The starting design is a 67-residue minibinder that lays two helices against its target, an N-acetyltransferase domain-containing protein from Actinomycetes, and pairs a short terminal strand with one of the target's strands. All structures and outcomes described here are computed, and none has been measured.

Target sequence: MVRLARDTDLPAFLSLAAEVEHWFGPMVDDPGFTDAVRRGIAGATALVADGPGPLGALLFGGTAPVHKVHWLVVGERARGTGVGRALLAESLRRFVRPPATVEVVTFGPDHPGAVTSGARAFYTALGFTPGEPAAPGPEGGSRQVYRLRVS

Starting binder sequence: SKRRLLLEAFDRADRVLDSDLSPREKREAARRFFLRVEEIEAGDPPSEFYNELFFYFFDRFFGAAIV

Structure prediction before any mutation:
């Protein structure tokens, strides 16, 4: 079930972050990451997908009418099971008033994770279109903006 | 004012990130910015302006989208 995150969900965010540091760079030991999660919880813009353990989590932001998914991570054991779609759908339902645009930055086409993760195909299937390149991640991997228009 | 202090901290971090310093030095500059924002806010609820500057650097260092 997808719900708003609470302060007690911070360990879930850290557990999910630990799983993906090899793709996206260090997170767990940086106070900036922990502070972002706390800001999202306090602002009611952080979501978690519950299960036995954390299945995934999302940090939402930006300023209407241009919203951003700052962070969307589904745990490895839960990938390909619809958790990412559920998290994203709930964020659109809660936070977006049409007409609006939602942006997410994911793997660029050169990134080794682009093929193996399926993230680019996931966003395309949900109606996102590829946009401009984004700044590389801290490990040098290419990134790209994807946009969804919400009518 | 708090706004001026935030803009000074932002400009300092942004200049380092746009330089040819090492990735480690750039990460340290971002970390100093995040700590400085906490000091300037002094426990006040975050404003929209503060969150915009904060999440600008968040996206560059921690942004992730994997499903």
């Amino acid at each position: 079930m997808v719900r708003l995150a609470r302060d007690t969900d911070l360990p879930a965010f850290l557990s999910l972050a630990a799983e993906v540091e090899h793709w996206f760079g260090p997170m767990v030991d940086d106070p900036g990451f922990t502070d972002a999660v706390r800001r999202g919880i306090a602002g009611a813009t952080a979501l978690v997908a519950d299960g036995p353990g954390p299945l995934g989590a999302l940090l939402f932001g930006g300023t209407a009418p241009v919203h951003k998914v700052h962070w969307l991570v589904v745990g490895e054991r839960a990938r390909g099971t619809g958790v990412g779609r559920a998290l994203l759908a709930e964020s659109l339902r809660r936070f977006v008033r049409p007409p609006a645009t939602v942006e997410v930055v994911t793997f660029g086409p050169d990134h080794p994770g682009a093929v193996t993760s399926g993230a680019r195909a996931f966003y395309t299937a949900l109606g996102f279109t590829p946009g401009e390149p984004a700044a590389p991640g801290p490990e040098g991997g290419s990134r790209q903006v994807y946009r969804l228009r919400v009518s | 004012s708090k706004r001026r202090l935030l803009l000074e901290a932002f400009d300092r971090a942004d200049r380092v990130l746009d330089s040819d310093l090492s990735p480690r030095e750039k990460r340290e500059a971002a970390r100093r910015f995040f700590l400085r924002v906490e000091e300037i806010e002094a426990g006040d609820p975050p404003s929209e302006f503060y969150n915009e500057l904060f999440f600008y650097f968040f996206d560059r260092f921690f942004g992730a989208a994997i499903v």

The binder's third helix presents Phe54, Phe55, Phe58 and Phe62 to a target surface that includes Phe33, Ala36, Arg39 and His70. Beyond it, binder Ala64 and Ile66 pair with the target backbone around Leu72 and Val74. The second helix makes lighter contact, including a salt bridge from binder Glu41 to target Arg39. Each mutant alters the binder and is compared with the baseline, the best design so far.

## Mutant 1: position 54

The replacement is phenylalanine 54 to aspartate, removing a third-helix ring that rests on target Asp35, Ala36 and Arg39. The mutant is predicted to bind more weakly. It cannot be placed reliably on the target, but lost packing and repulsion from target Asp35 are plausible causes.

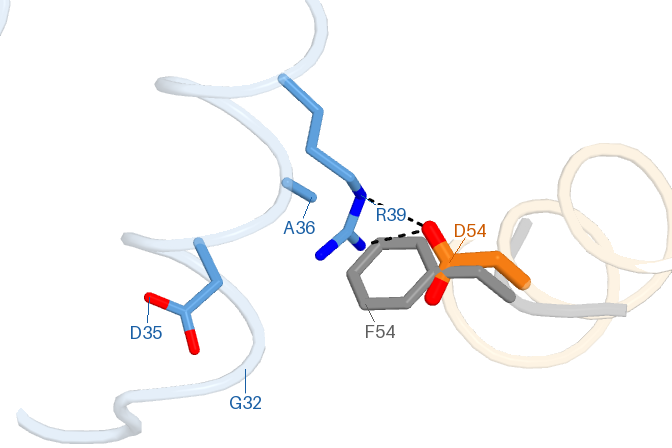
Phenylalanine 54 (gray, old) to aspartate (orange, new), with target Asp35, Ala36 and Arg39 in blue. These views use one predicted model apiece and draw its polar contacts as dashes; the text follows the consensus of the predictions, so the two can differ.

## Mutant 2: positions 27, 64 and 67

This mutant combines arginine 27 to lysine, alanine 64 to phenylalanine and valine 67 to aspartate. On the target, the arginine touches Pro26, the alanine Phe24 and Trp71, and the valine Leu72, Val74, Gly84 and Phe122. Computed binding goes down. The lysine makes little contact, the phenylalanine trades target Trp71 for Phe107 and Arg143, and the aspartate hydrogen-bonds to the Gly84 backbone but leaves Leu72. A charge in that hydrophobic patch may be costly, although no replacement is isolated.

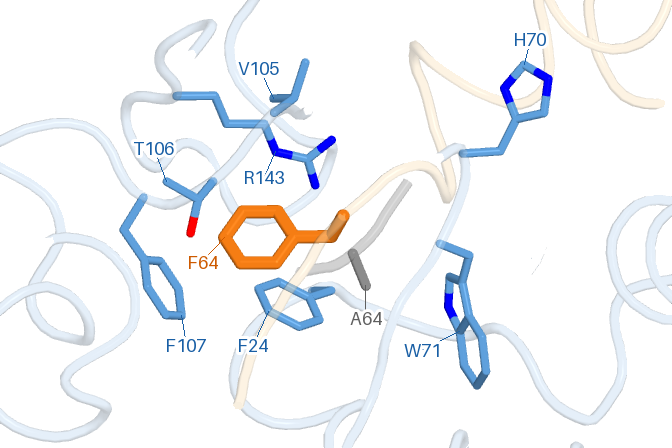
Alanine 64 to phenylalanine, with target Phe24, Trp71, Phe107 and Arg143.

## Mutant 3: position 55

Changing phenylalanine 55 to arginine removes a third-helix ring lying against target Ala36, Arg39 and His70. Predicted affinity decreases. No dependable bound arrangement emerges, though a flexible cation would presumably fit poorly beside target Arg39.

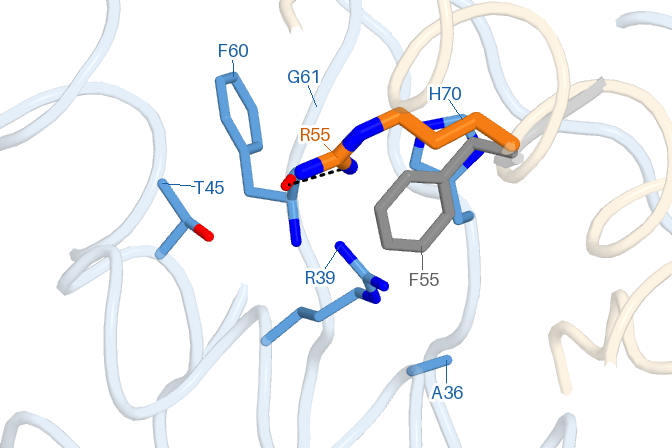
Phenylalanine 55 to arginine, with target Ala36, Arg39 and His70.

## Mutant 4: position 60

The replacement arginine 60 to aspartate reverses a third-helix charge that only grazes target Pro138. Computed binding is about the same, and the baseline stays. The aspartate merely skims the target loop from Ala135 to Pro138, which suggests that this side chain contributes little.

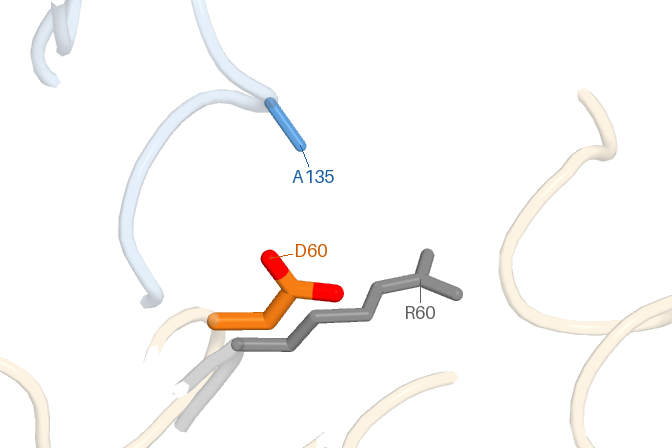
Arginine 60 to aspartate, near target Ala135.

## Mutant 5: position 54

Changing phenylalanine 54 to tyrosine adds a hydroxyl to the ring covering target Asp35, Ala36 and Arg39. Predicted affinity holds steady, so phenylalanine remains. Tyrosine keeps the packing and hydrogen-bonds to target Asp35 and the Gly32 backbone, perhaps only repaying the cost of displacing water.

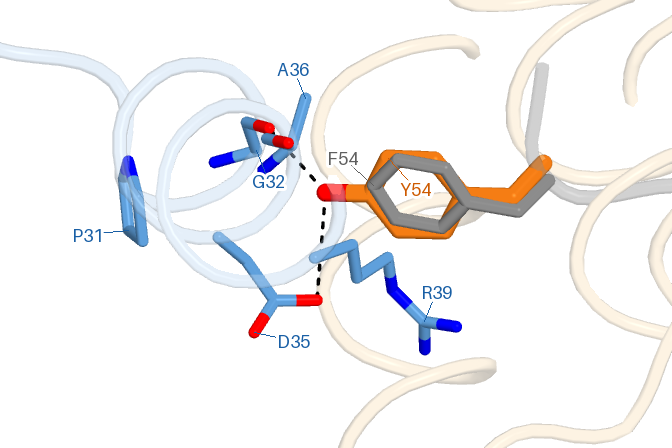
Phenylalanine 54 to tyrosine, with target Gly32, Asp35 and Arg39.

## Mutant 6: position 38

The replacement is glutamate 38 to arginine, at a second-helix position with no lasting target contact. The mutant is predicted to bind far more tightly and becomes the baseline. The arginine forms a salt bridge with target Asp35, despite lying near the target's own Arg38, while binder Arg31 and Leu35 settle against target Pro31. Turning a likely repulsion from Asp35 into an attraction probably helps seat this helix.

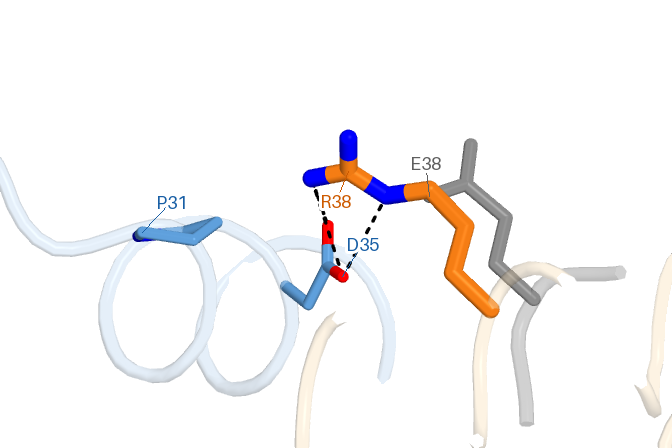
Glutamate 38 to arginine, with target Pro31 and Asp35.

## Mutant 7: position 55

Changing phenylalanine 55 to histidine puts a smaller, more polar ring where the old one meets target Ala36, Arg39 and His70. This mutant underperforms in silico. Histidine retains only the His70 contact, so spanning this site appears to need a larger, more hydrophobic ring.

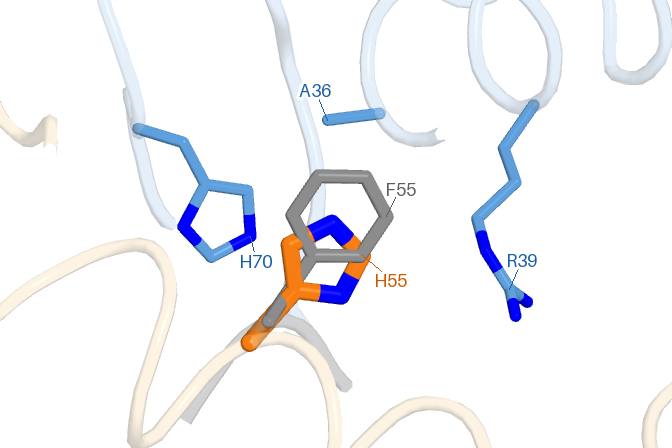
Phenylalanine 55 to histidine, with target Ala36, Arg39 and His70.

## Mutant 8: position 61

The replacement phenylalanine 61 to valine shrinks a third-helix side chain that leans on target Pro138. Predicted affinity increases, and valine is carried forward. It only brushes target Phe24 and Pro138, while binder Phe58 gains contact with target Leu59. Less bulk may let the helix sit better, but the contacts do not clearly explain the gain.

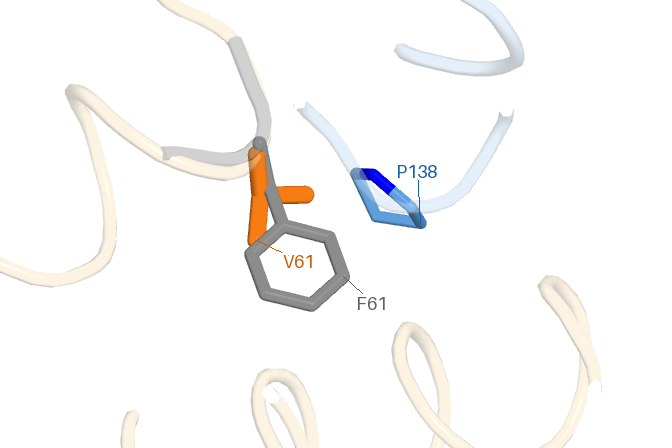
Phenylalanine 61 to valine, beside target Pro138.

## Mutant 9: position 51

Changing asparagine 51 to aspartate charges a third-helix residue that hydrogen-bonds to target Arg39. Computed binding hardly moves, and asparagine stays. The hydrogen bond becomes a salt bridge, possibly of little extra value because binder Glu41 already pairs with that arginine.

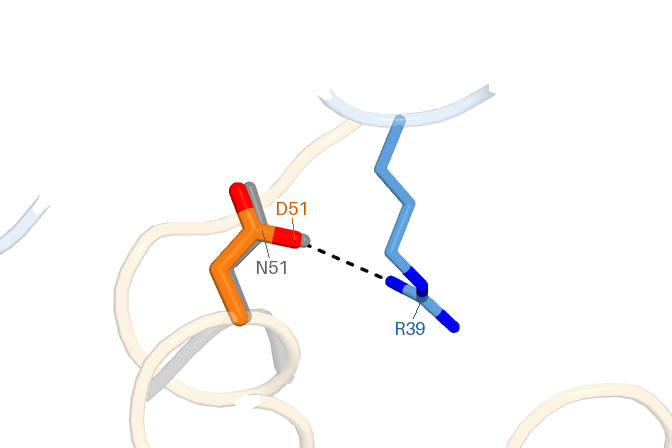
Asparagine 51 to aspartate, beside target Arg39.

## Mutant 10: positions 23, 50 and 57

The replacements are proline 23 to alanine in the second helix, and tyrosine 50 to serine and phenylalanine 57 to isoleucine in the third. Only the proline has steady partners, target Pro138 and Glu139. The combination is predicted to strengthen binding, and all three enter the baseline. Alanine keeps both partners, serine grazes target Arg39, and isoleucine makes no lasting contact. Elsewhere, binder Leu35, Pro46 and Val61 gain packing against target Pro31, Arg39 and Pro138, respectively. The helices may have adjusted, but no single replacement can be credited.

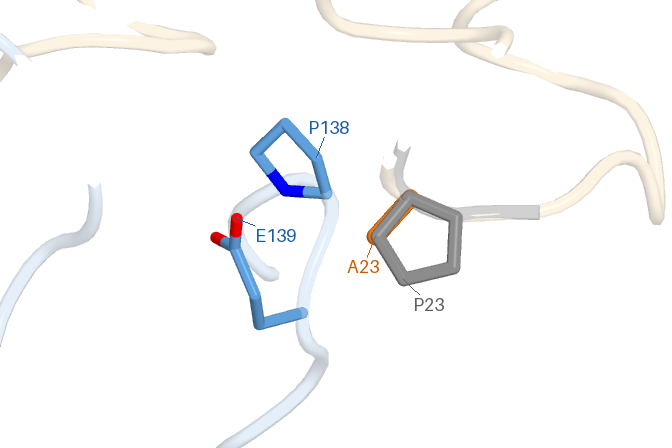
Proline 23 to alanine, with target Pro138 and Glu139.

## Mutant 11: positions 34, 64 and 65

Here phenylalanine 34 to lysine accompanies two strand replacements, alanine 64 to glutamate and alanine 65 to serine. On the target, the phenylalanine touches Gly32, the first alanine Phe24 and Trp71, and the second Thr106 and Tyr123. Computed binding goes down. Lysine still meets Gly32, glutamate forms a salt bridge with target Arg143 but leaves Trp71, and serine hydrogen-bonds to Tyr123 but leaves Thr106. Binder Arg38 also loses its salt bridge. Together, these losses may outweigh the new polar contacts.

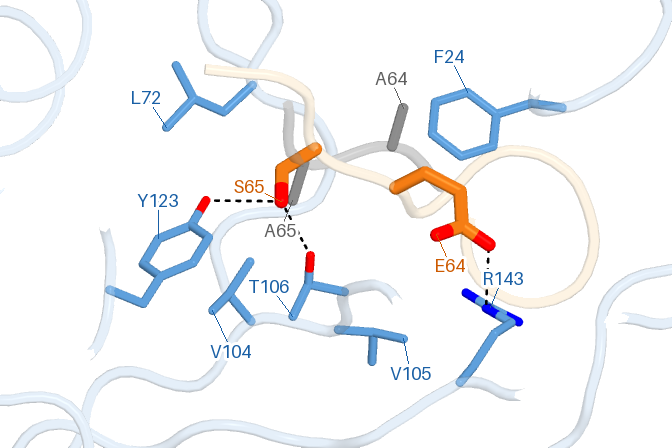
Alanine 64 to glutamate and alanine 65 to serine, with target Thr106, Tyr123 and Arg143.

## Mutant 12: positions 41, 55 and 66

This mutant carries glutamate 41 to glutamine, phenylalanine 55 to tyrosine and isoleucine 66 to valine. The glutamate and phenylalanine both meet target Arg39, while the isoleucine occupies a target pocket including Val20, Trp23, Phe24 and Val73. Predicted affinity is essentially unchanged, and none is kept. Glutamine hydrogen-bonds to Arg39, and tyrosine preserves the ring's packing while bonding to the target Ala36 backbone. Valine loses target Val20, Val73 and Ser117 but gains Phe107 and maintains the strand pairing, which may suffice.

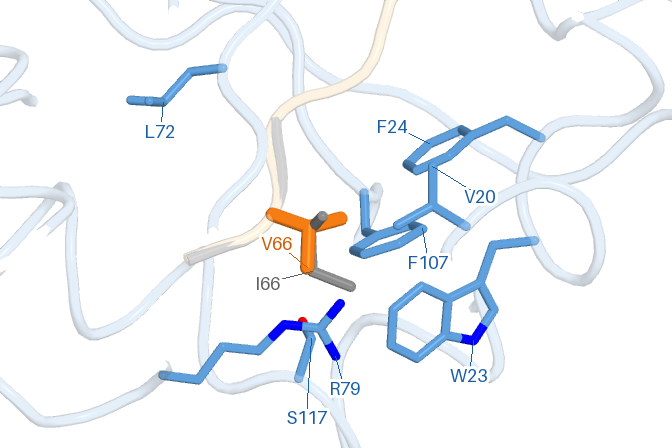
Isoleucine 66 to valine, with target Val20, Trp23, Phe24 and Phe107.

## Mutant 13: position 65

Changing alanine 65 to valine enlarges a strand residue that contacts target Thr106 and Tyr123. The mutant performs about as well in silico, and alanine remains. Valine exchanges target Thr106 for Val104, while its neighbours each lose some packing, so gains and losses may cancel.

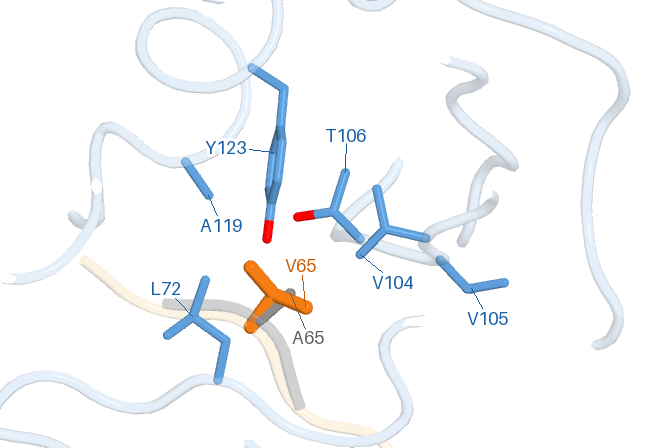
Alanine 65 to valine, with target Val104, Thr106 and Tyr123.

## Mutant 14: position 63

The replacement glycine 63 to threonine falls in the link between helix and strand, which lightly touches target Phe24, His70 and Trp71. Computed binding stays level, and glycine is retained. Threonine reaches target Thr106 and hydrogen-bonds to Arg143, but binder Ala65 loses its packing on Thr106, suggesting an even exchange.

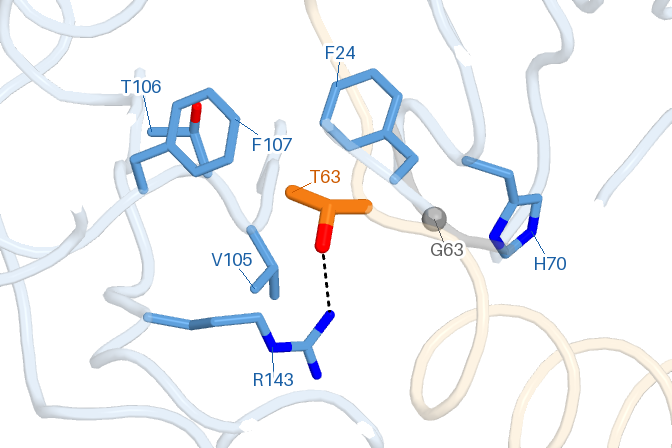
Glycine 63 to threonine, with target Thr106 and Arg143.

## Mutant 15: position 23

Changing alanine 23 to glutamate introduces a charge where the binder meets target Pro138 and Glu139. Predicted affinity is similar, and the baseline stands. Both contacts persist, perhaps because the new carboxylate can point into solvent.

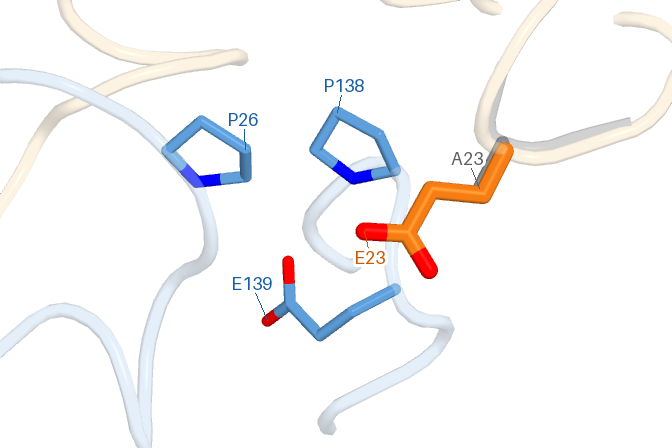
Alanine 23 to glutamate, with target Pro26, Pro138 and Glu139.

## Mutant 16: positions 48, 62 and 66

The replacements are glutamate 48 to proline, phenylalanine 62 to leucine and isoleucine 66 to valine. The glutamate scarcely reaches target Thr63, the phenylalanine lies on target Met27, Asp30, Gly32 and Phe33, and the isoleucine fills the pocket by target Trp23. Computed binding is little changed, and none is adopted. Proline has no steady partner, leucine keeps the ring's partners, and valine sits as in mutant 12. Preserved hydrophobic character probably accounts for the tolerance.

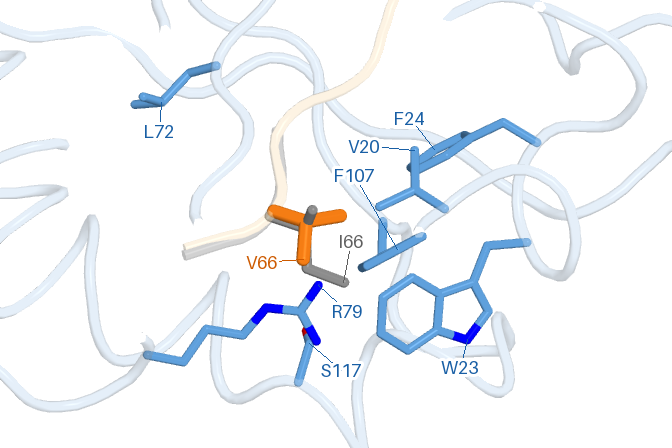
Isoleucine 66 to valine, among target Trp23, Phe24, Arg79 and Phe107.

## Mutant 17: positions 41, 54 and 66

This mutant joins glutamate 41 to tyrosine, phenylalanine 54 to glutamine and isoleucine 66 to alanine. The glutamate pairs with target Arg39, the phenylalanine covers target Asp35, Ala36 and Arg39, and the isoleucine sits in its pocket. The set is predicted to weaken binding. Tyrosine makes no lasting contact, glutamine holds only Arg39, and alanine keeps the backbone pairing but packs against target Trp23 alone. Lost hydrophobic burial and the missing salt bridge are likely causes, though their shares cannot be separated.

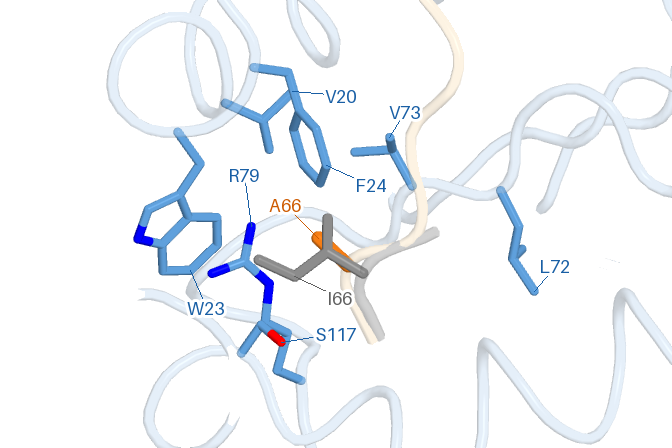
Isoleucine 66 to alanine, with target Val20, Trp23, Phe24 and Val73.

## Mutant 18: position 55

Changing phenylalanine 55 to tryptophan enlarges the ring against target Ala36, Arg39 and His70. Predicted affinity is comparable, and phenylalanine stays. Tryptophan keeps those partners and also reaches target Leu59, implying that the site has spare room but gains little from filling it.

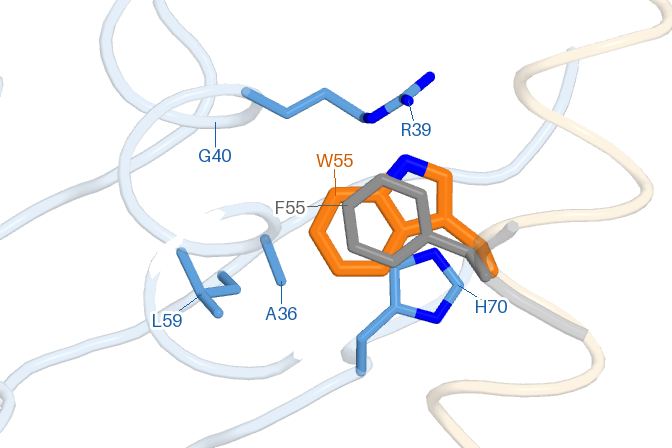
Phenylalanine 55 to tryptophan, with target Ala36, Arg39, Leu59 and His70.

## Mutant 19: position 54

The replacement phenylalanine 54 to tyrosine recurs on the current baseline, where the ring still covers target Asp35, Ala36 and Arg39. Computed binding again holds level, and the baseline is unchanged. Tyrosine rests on Ala36 and Arg39 and hydrogen-bonds to the target Gly32 backbone. The ring seems to matter more than the hydroxyl.

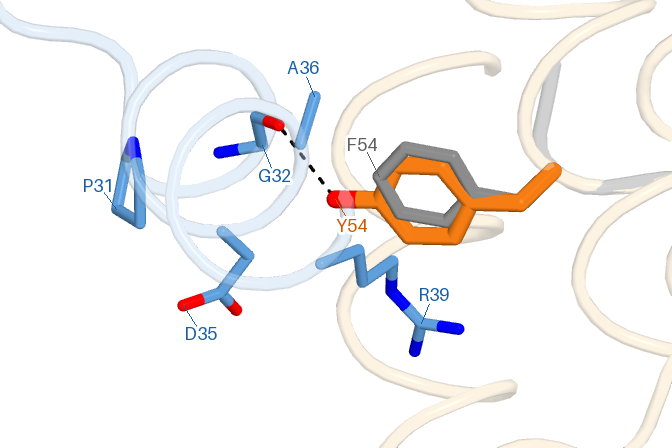
Phenylalanine 54 to tyrosine, with target Gly32, Ala36 and Arg39.

## The resulting design

The best design overall is mutant 10: SKRRLLLEAFDRADRVLDSDLSAREKREAARRFFLRVREIEAGDPPSEFSNELFFYIFDRVFGAAIV

It is predicted to bind far more tightly than the start. It carries glutamate 38 to arginine and phenylalanine 61 to valine, together with the jointly introduced proline 23 to alanine, tyrosine 50 to serine and phenylalanine 57 to isoleucine.

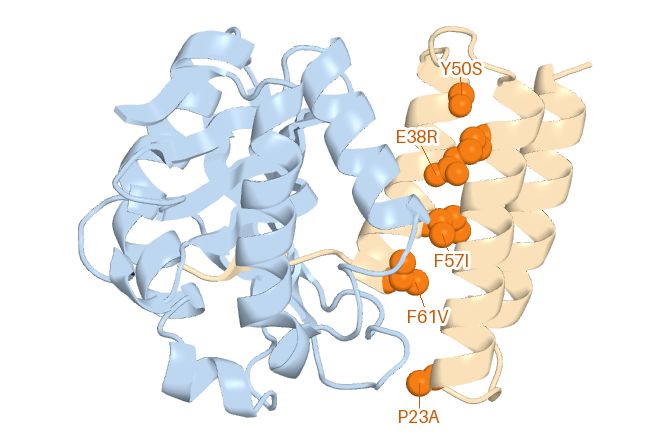
The whole complex, with the target pale blue, the binder pale orange and side chains that differ from the start as orange spheres.

The predictions favor a binder whose third helix presents a hydrophobic face at positions 54, 55, 58 and 62. Position 54 suits phenylalanine or tyrosine, and position 55 suits phenylalanine, tryptophan or, in the combination tried, tyrosine. Leucine appears acceptable at 62, while the case for Phe58 rests on its contacts alone. The terminal strand should pair with target Leu72 and Val74, with isoleucine or valine at binder position 66 and, less certainly, compact nonpolar residues at 64, 65 and 67.

Around this core, the largest predicted gain comes from arginine at binder position 38, facing target Asp35, and valine is preferred to phenylalanine at 61. Extra polar contacts from positions 51, 54 and 63 bring no clear benefit. The predictions argue against glutamate at 38, aspartate at 54, and arginine or histidine at 55. On the weaker evidence of combined replacements, they also argue against bulk or charge at 64, charge at 67 and trimming position 66 to alanine.